# Mutating a nanobody against an archaeal DUF309 protein

The target was an archaeal DUF309 domain-containing protein, possibly a single domain of it. Its site comprised mostly helices and an adjoining loop.

Target: MNNLARYLVRLENKQKYTPKDASSFAKQVREVLGAKEAIGHLRISSRAVEFDLFAENSPALNKSKAALEKNFARIITLKLLDKAPVPGDRLEILKEGISLFNEERFWECHEVLEQIWHPAEGEERDIIQGLILTAAAFVHAQRNRTERSIAMLKKAKQKLGTRASYQGIDLNTVRKNIDAIIDSSLPAPFQVKL

Starting nanobody: QVQLQESGGGLVQPGGSLRLSCAASGRTFSRDSMSWFRQAPGKEREFVAVASGLGGRTFYADSVQGRFTVSRDDAKNTVYLQMNSLKPEDTAVYYCAIYLRSDLEDLTYYWGQGTQVTVSA

Predicted structure:
Amino acid sequence: MNNLARYLVRLENKQKYTPKDASSFAKQVREVLGAKEAIGHLRISSRAVEFDLFAENSPALNKSKAALEKNFARIITLKLLDKAPVPGDRLEILKEGISLFNEERFWECHEVLEQIWHPAEGEERDIIQGLILTAAAFVHAQRNRTERSIAMLKKAKQKLGTRASYQGIDLNTVRKNIDAIIDSSLPAPFQVKL
Amino acid sequence: QVQLQESGGGLVQPGGSLRLSCAASGRTFSRDSMSWFRQAPGKEREFVAVASGLGGRTFYADSVQGRFTVSRDDAKNTVYLQMNSLKPEDTAVYYCAIYLRSDLEDLTYYWGQGTQVTVSA
């Protein structure tokens, strides 16, 4: 049932919740908000507890905001999603995606990069897909799905190919970090320099 | 079950216009990217335009930039392609495609059946 507007919510993670807490945290949020379908895709990083919030209108959104801050933590991001499309610049969107990656905002990163994947072709399309899969693997890690995270990083490495760089992104370093994660089975986030 | 129904194709003279529609059913698609691709005889299917569903953006293939406009009506689960200043090179079967976000799995399109656009003098 999808007449609801979708918002990105990021709560401060001062209590240092980890991905192992994601399912329990999501249950508590749904209990406080009073609806099973009130949120989706809850994920936890060292910086934030993040999820999608669905609200019918502004009064419902404001009620949910107040309940979240009273019962959990300060909201550090509240962003309306699913807006009408506007023209975009592919390089600006790539840079936005990498910035989100470096902030460990991997769900947003993968959604942003998918926009430039659609028009891409050939090797460029494969490289962008590899970057998307890398971000998606960290979303799986943030949702306590470590084995899925590792499997997805293996696919990401295949898509990234062997090219040294793409639009200023150092792909050698990306693959090196992926290899380290695969070897250790520990999906630790890393930084990508532009 | 996702179903895509394309319409609006036909025969048109160079310089003319057509408007393609693609109605999607089976679920709500406001969060999904809706795209147009085309395939000319003997060529691979190529990207034409996308209207992203994530507060996102439109993109166009270089060959159609400035002549084609993609838009969507989320209340109707419908994507449109307005094609102006048509050229014989635009002759192709045009496909609607929806990118189905499958909980961070591999990237997958669901395709329509296609509608023929023919641009000839």

All structures and binding effects were computed, not measured, and may be mistaken. Numbering is sequential along each chain. Each mutant was built on the template, the best design so far, initially the starting nanobody.

## 1. p.Ser33Glu + p.Gly55Met + p.Tyr109Met

Binder Ser33 and Tyr109 hydrogen-bonded to target His118, while Gly55 grazed target Leu81–Lys83. The predicted grip was greatly loosened. No reliable pose emerged, so disruption around His118 remained a guess.

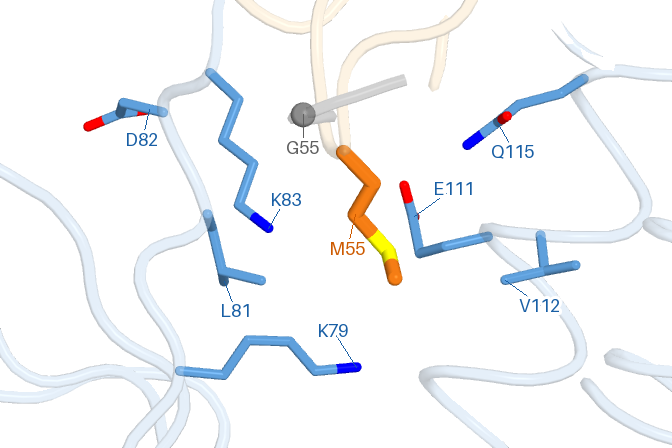
p.Gly55Met, with the old residue gray, the new orange and target residues, including Leu81, Asp82 and Lys83, blue. Dashes in these pictures mark polar contacts in a single prediction; the description keeps to bonds found in a majority of the models.

## 2. p.Arg31Asp + p.Leu107Met

Binder Arg31 paired with target Asp82 but lay near the like-charged Arg6; binder Leu107 rested on target Trp117, Gln129 and Ile132. Basically, the pair pushed predicted binding far downward. Asp31 formed a salt bridge with target Arg6 and Met107 added target Leu133, but the pose shifted. Losing binder Gly56's backbone bond to target Val86, among other contacts, perhaps outweighed those gains.

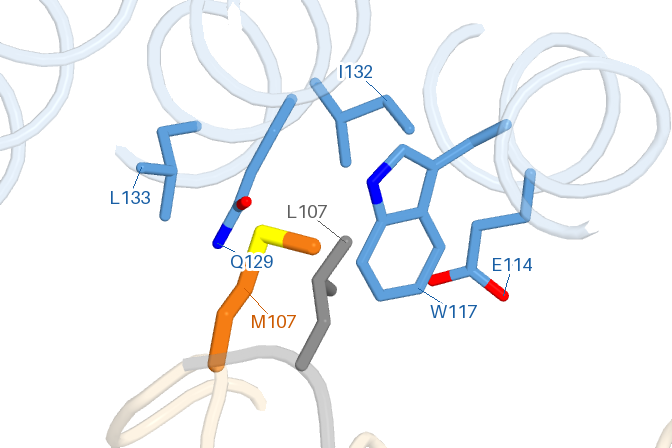
p.Leu107Met beside target Trp117, Ile132 and Leu133.

## 3. p.Gly53Pro + p.Glu105Asp

Binder Gly53 brushed target Asp82, and Glu105 paired with target Arg148. Our model suggested that the mutations hindered recognition. Asp105 kept the salt bridge, but binder Arg31 lost its own to Asp82, a possible cause.

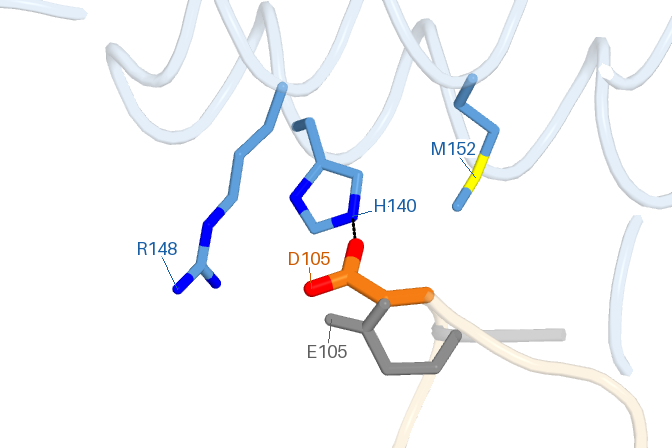
p.Glu105Asp near target His140, Arg148 and Met152.

## 4. p.Arg31Thr + p.Gly56Gln

Binder Arg31 touched target Arg6, Phe54 and Asp82; Gly56 bonded to target Val86. Modelled affinity seemed to diminish sharply. Gln56 reached Asp82, but Thr31 found no steady partner and binder Ser33 lost its hydrogen bond to target His118, suggesting poorer CDR1 anchoring.

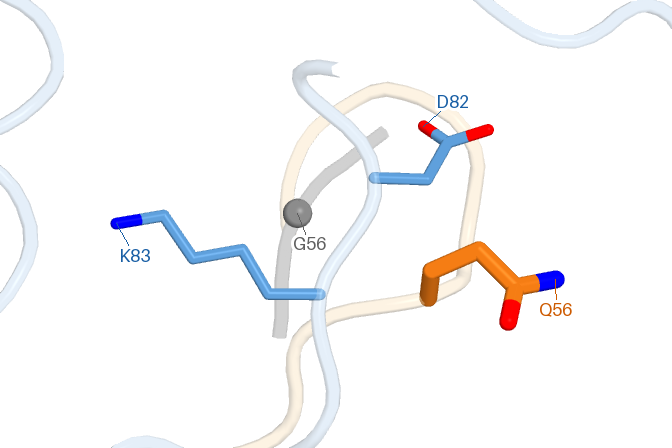
p.Gly56Gln near target Asp82 and Lys83, with the old binder superposed on the new pose.

## 5. p.Arg57Lys + p.Asp106Tyr

Binder Arg57 lay along target Val86–Gly88 and paired with Glu96; binder Asp106 had no lasting contact. The model output was severely impaired binding, without a dependable pose. Lysine may not reproduce arginine's reach, though the tyrosine could also have been responsible.

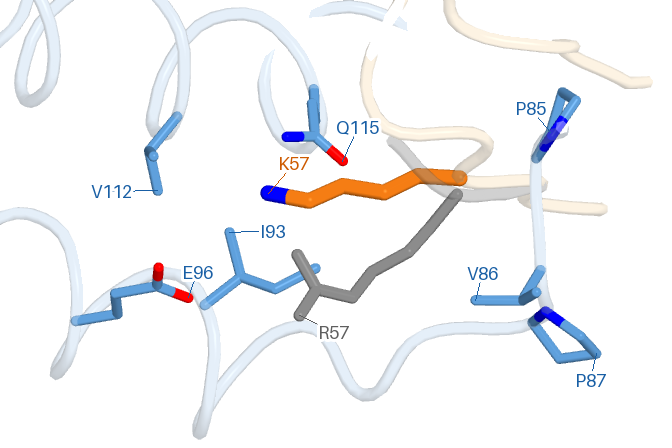
p.Arg57Lys, superposed on the earlier pose, near target Val86, Ile93 and Glu96.

## 6. p.Ser35His + p.Ser52Gln

Binder Ser35 skimmed target His118, and Ser52 sat against target Gln115. The computed grip became much looser. The binder could not be placed reliably; two larger side chains may have crowded the helix.

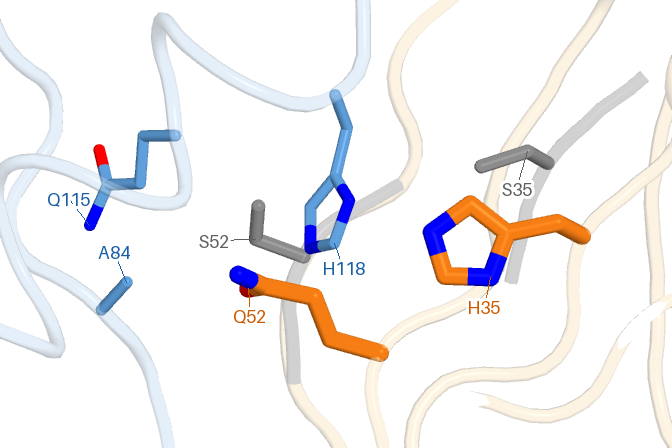
p.Ser35His + p.Ser52Gln near target Gln115 and His118.

## 7. p.Ser52Asn + p.Glu105Asp + p.Leu107Met

Binder Ser52, Glu105 and Leu107 met target Gln115, Arg148 and the Trp117 patch, respectively. The trio pushed predicted binding upward and entered the template. Asn52 hydrogen-bonded to Gln115's backbone, Asp105 exchanged Arg148 for target His140 and Met152, and flexible Met107 extended to target Leu133. The latter mutations had each appeared in losing mutants, hinting at a role for the asparagine's amide, but it was not tested alone.

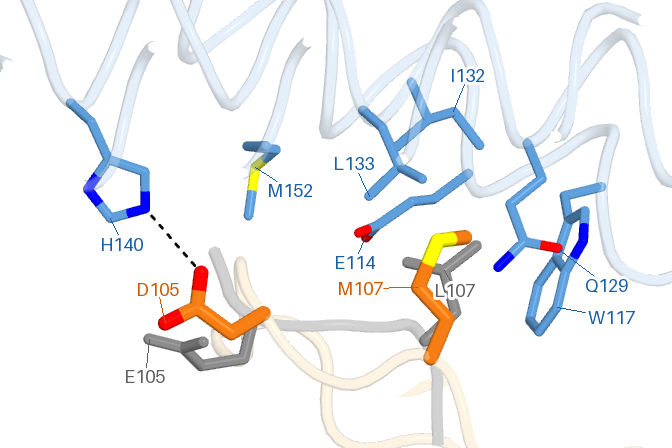
p.Glu105Asp + p.Leu107Met near target Trp117, Leu133, His140 and Met152.

## 8. p.Phe59Leu + p.Leu104Ser

Binder Phe59 spanned target Gly88–Arg90, Gln115, Ile116 and Pro119; binder Leu104 covered a target patch including Trp107 and Val139. Our model suggested enhanced recognition, and this became the template. Leu59 gained target Ile93, while Ser104 merely grazed target Arg148. Binder Arg57, Asp62 and Arg101 gained salt bridges to target Glu96, Arg90 and Glu114, respectively. Smaller side chains perhaps let those charges settle together.

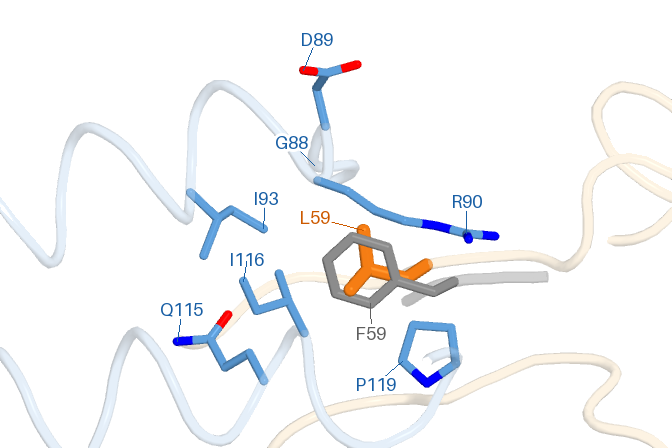
p.Phe59Leu among target Ile93, Ile116 and Pro119.

## 9. p.Gly56Met + p.Thr58Phe

Both original binder residues made backbone bonds to target Val86, and Thr58 also to target Gly88. Predicted affinity seemed to fall steeply. No trustworthy pose remained, plausibly because bulk obstructed the close approach that backbone pairing requires.

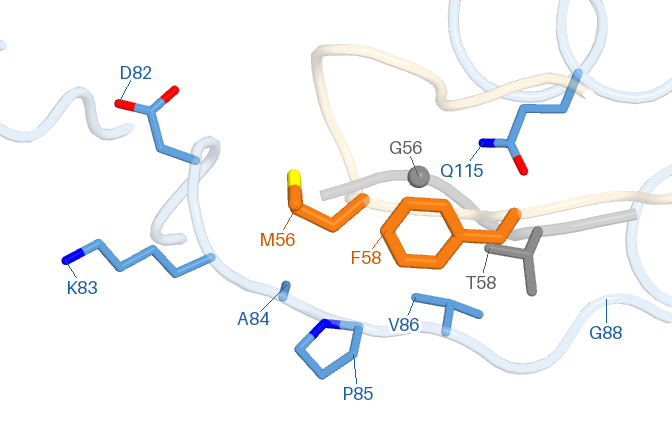
p.Gly56Met + p.Thr58Phe along target Asp82–Val86 and Gly88.

## 10. p.Gly55Ser + p.Thr58Ser

Binder Gly55 paired with the target backbone at Leu81 and Lys83, as binder Thr58 did at Val86 and Gly88. The model returned greatly impaired binding. Ser55 bonded to target Gln115 instead, and Ser58 scarcely reached the loop. Even small substitutions apparently could undo the pairing.

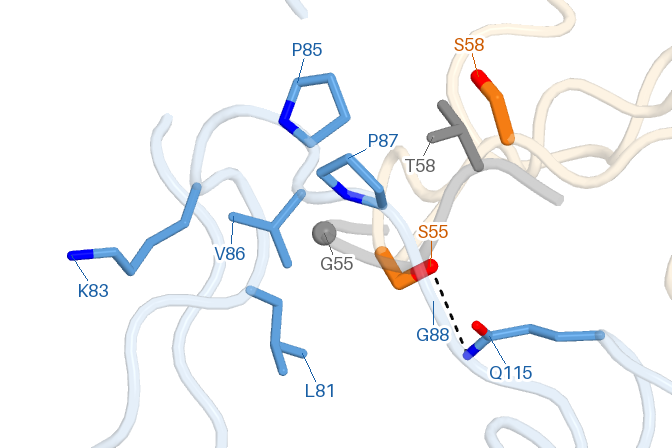
p.Gly55Ser + p.Thr58Ser near target Leu81, Val86 and Gln115.

## 11. p.Asn52Thr + p.Leu54Met + p.Tyr99Asn

Binder Asn52 touched target Gln115, Leu54 grazed target Leu81 and Asp82, and binder Tyr99 engaged target Glu114, Trp117 and His118. The predicted grip stayed about the same, so the template was kept. Thr52 retained Gln115 and Asn99 only His118, while Met54 spread over target Arg6, Leu81, Trp107 and Glu111. Gains and losses may have cancelled.

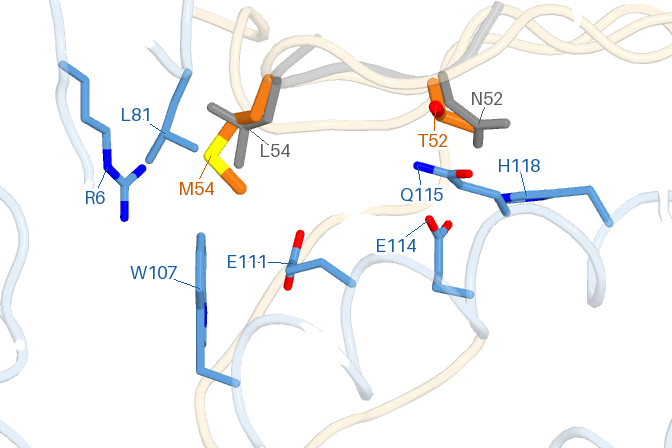
p.Asn52Thr + p.Leu54Met near target Arg6, Trp107 and Gln115.

## 12. p.Asn52Arg + p.Leu54Val + p.Thr58Ile

Binder Asn52 met target Gln115, Leu54 skirted the target loop, and Thr58 bonded to its backbone. Basically, computed binding was driven far downward. No credible pose formed; the long arginine may have been hard to accommodate, but its effect was not isolated.

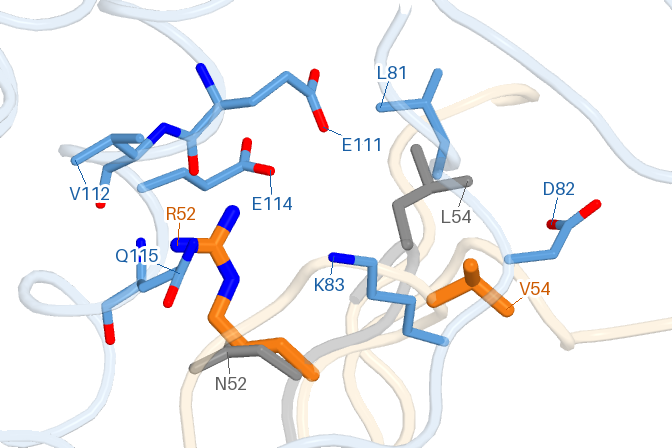
p.Asn52Arg + p.Leu54Val, superposed on the earlier pose, near target Leu81 and Gln115.

## 13. p.Arg31Asp + p.Gly53Pro

Binder Arg31 pressed against the positive target Arg6, and binder Gly53 had no steady partner. Our model suggested better recognition, and both mutations joined the template. Asp31 formed a salt bridge with Arg6, plausibly replacing repulsion with attraction. Pro53 made no lasting contact but may have stiffened CDR2. Both had appeared in losing mutants, so context apparently mattered.

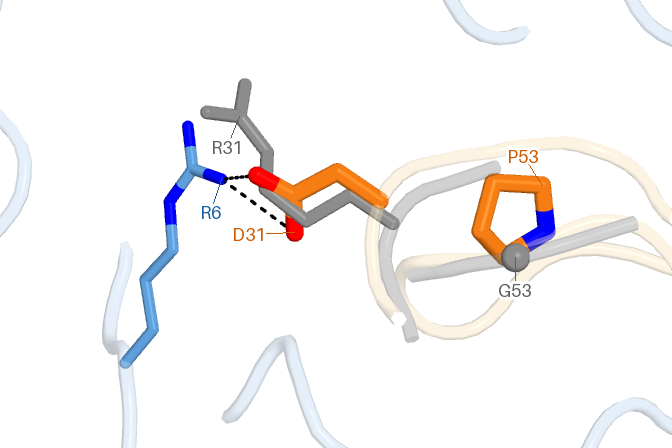
p.Arg31Asp + p.Gly53Pro with target Arg6.

## 14. p.Gly56Ala + p.Tyr99His

Binder Gly56 and Tyr99 hydrogen-bonded to target Val86 and Glu114, respectively. The mutations seemed to diminish predicted affinity greatly. His99 preserved tyrosine's contacts, whereas Ala56 lost its backbone bond and neighbouring Arg57 shed contacts. This suggested little room for even a methyl group at binder position 56.

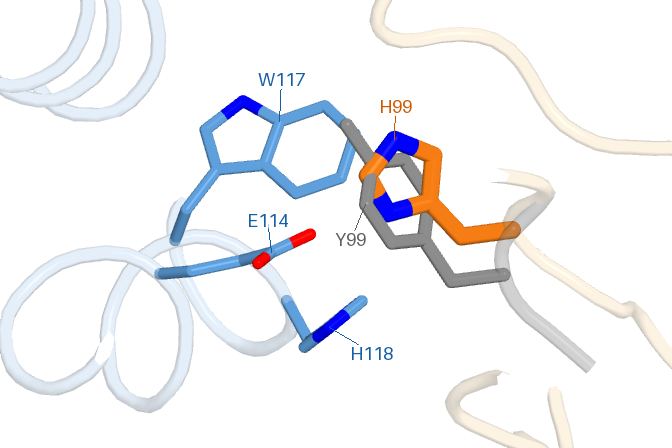
p.Tyr99His beside target Glu114, Trp117 and His118.

## 15. p.Gly56Phe + p.Leu59Glu

Binder Gly56 held target Val86, and Leu59 nestled against target Asp89, Ile93 and Ile116. The model output was much poorer binding, with no reliable pose. A ring in the backbone pairing and a charge in a largely hydrophobic patch were both plausible causes.

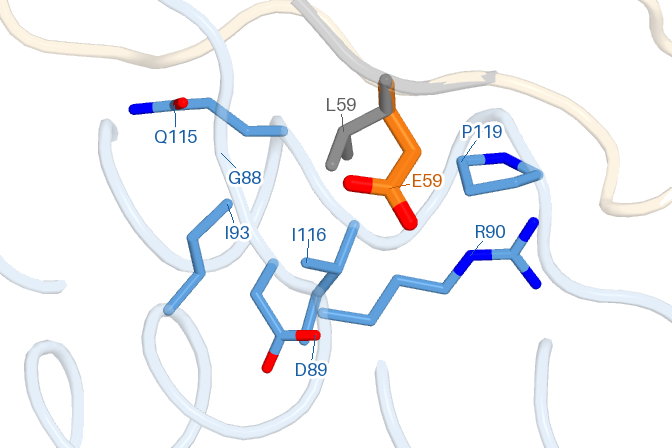
p.Leu59Glu, superposed on the earlier pose, near target Asp89, Ile93 and Ile116.

## 16. p.Asp31Glu + p.Asn52Trp

Binder Asp31 paired with target Arg6, and Asn52 touched target Gln115. The modelled grip slackened drastically. In a shifted pose, Glu31 bonded to target His41 and Trp52 to target Glu114, while binder Ser33 left target His118. The large indole may have displaced the binder.

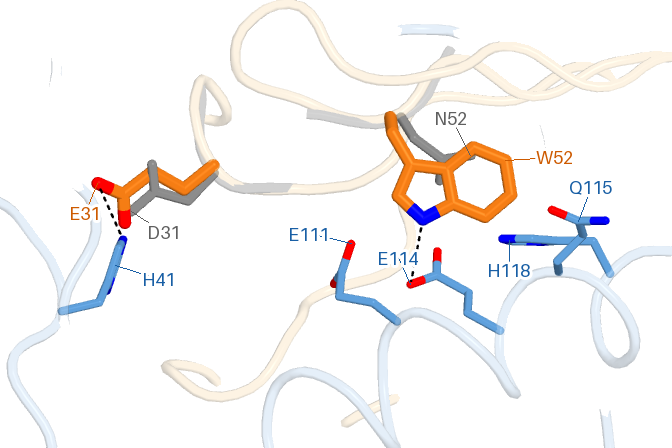
p.Asp31Glu + p.Asn52Trp near target His41, Glu114 and His118, with the old binder superposed on the new pose.

## 17. p.Ser104Ile + p.Asp105Ile

Binder Ser104 had no stable contact, while Asp105 now paired with target Lys155. The isoleucines pushed predicted binding steeply downward. They reached target Leu133 and Met152, but the salt bridge vanished, as did binder Tyr99's bond to target Glu114. Hydrophobic contact apparently could not replace these polar links.

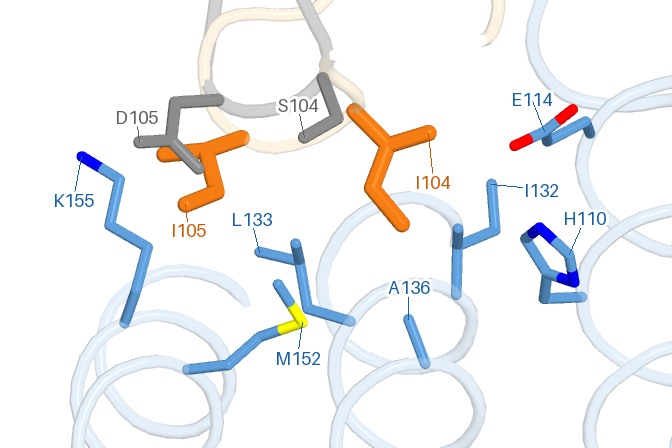
p.Ser104Ile + p.Asp105Ile near target Leu133, Met152 and Lys155.

## 18. p.Val50Thr + p.Met107Ile + p.Tyr109Phe

Binder Val50 and Tyr109 touched target His118, and Met107 covered target Trp117, Gln129 and Ile132. Our model suggested strongly hindered recognition. Thr50 only brushed His118, Ile107 kept just Trp117, and Phe109, lacking tyrosine's hydrogen-bonding hydroxyl, lost steady contact. Thinner coverage of this helix was the likely reason.

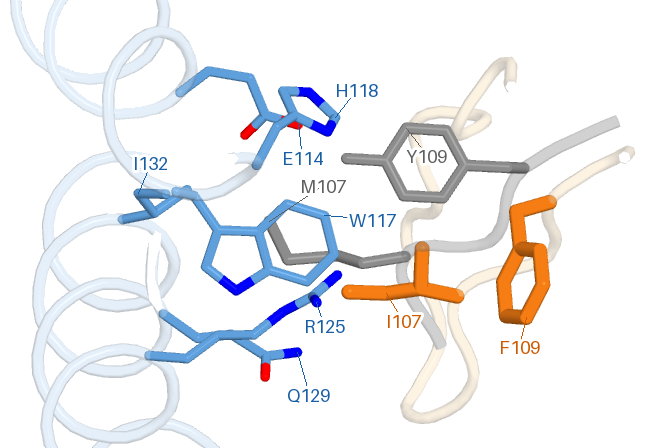
p.Met107Ile + p.Tyr109Phe near target Trp117, His118 and Ile132.

## The final design and what the target wants

Mutant 13 was best overall, predicted to bind far better than the start. It carried p.Arg31Asp + p.Ser52Asn + p.Gly53Pro + p.Phe59Leu + p.Leu104Ser + p.Glu105Asp + p.Leu107Met.

Final nanobody: QVQLQESGGGLVQPGGSLRLSCAASGRTFSDDSMSWFRQAPGKEREFVAVANPLGGRTLYADSVQGRFTVSRDDAKNTVYLQMNSLKPEDTAVYYCAIYLRSDSDDMTYYWGQGTQVTVSA

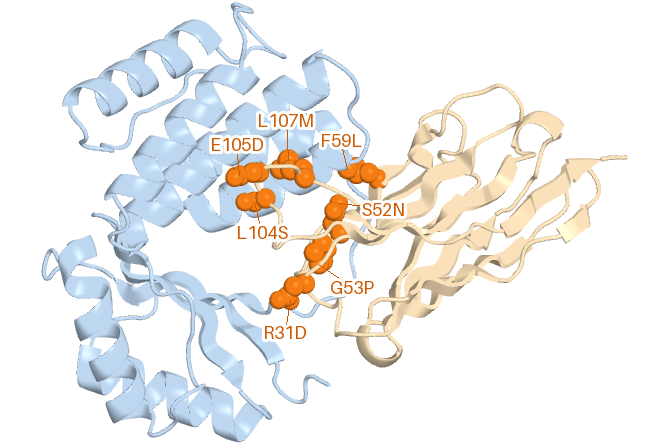
The final complex, target pale blue and binder pale orange, with changed side chains as orange spheres.

The predictions favored a CDR2 whose Gly55, Gly56 and Thr58 paired with the target loop's backbone, supported by a modest polar residue at 52 and leucine at 59. Around target Trp117 and His118, they favored binder Ser33, Val50, Tyr99, Met107 and Tyr109, combining packing with hydrogen bonds. Matching charges completed the interface: binder Asp31, Arg57, Arg101 and Asp105 faced target Arg6, Glu96, Glu111/Glu114 and Lys155, respectively.

Although mutations were always tested in groups, the predictions argued against replacing binder Gly55, Gly56 or Thr58, placing long or bulky side chains at 52, removing Tyr109's hydroxyl, or trading the acid at 105 for hydrophobic contact.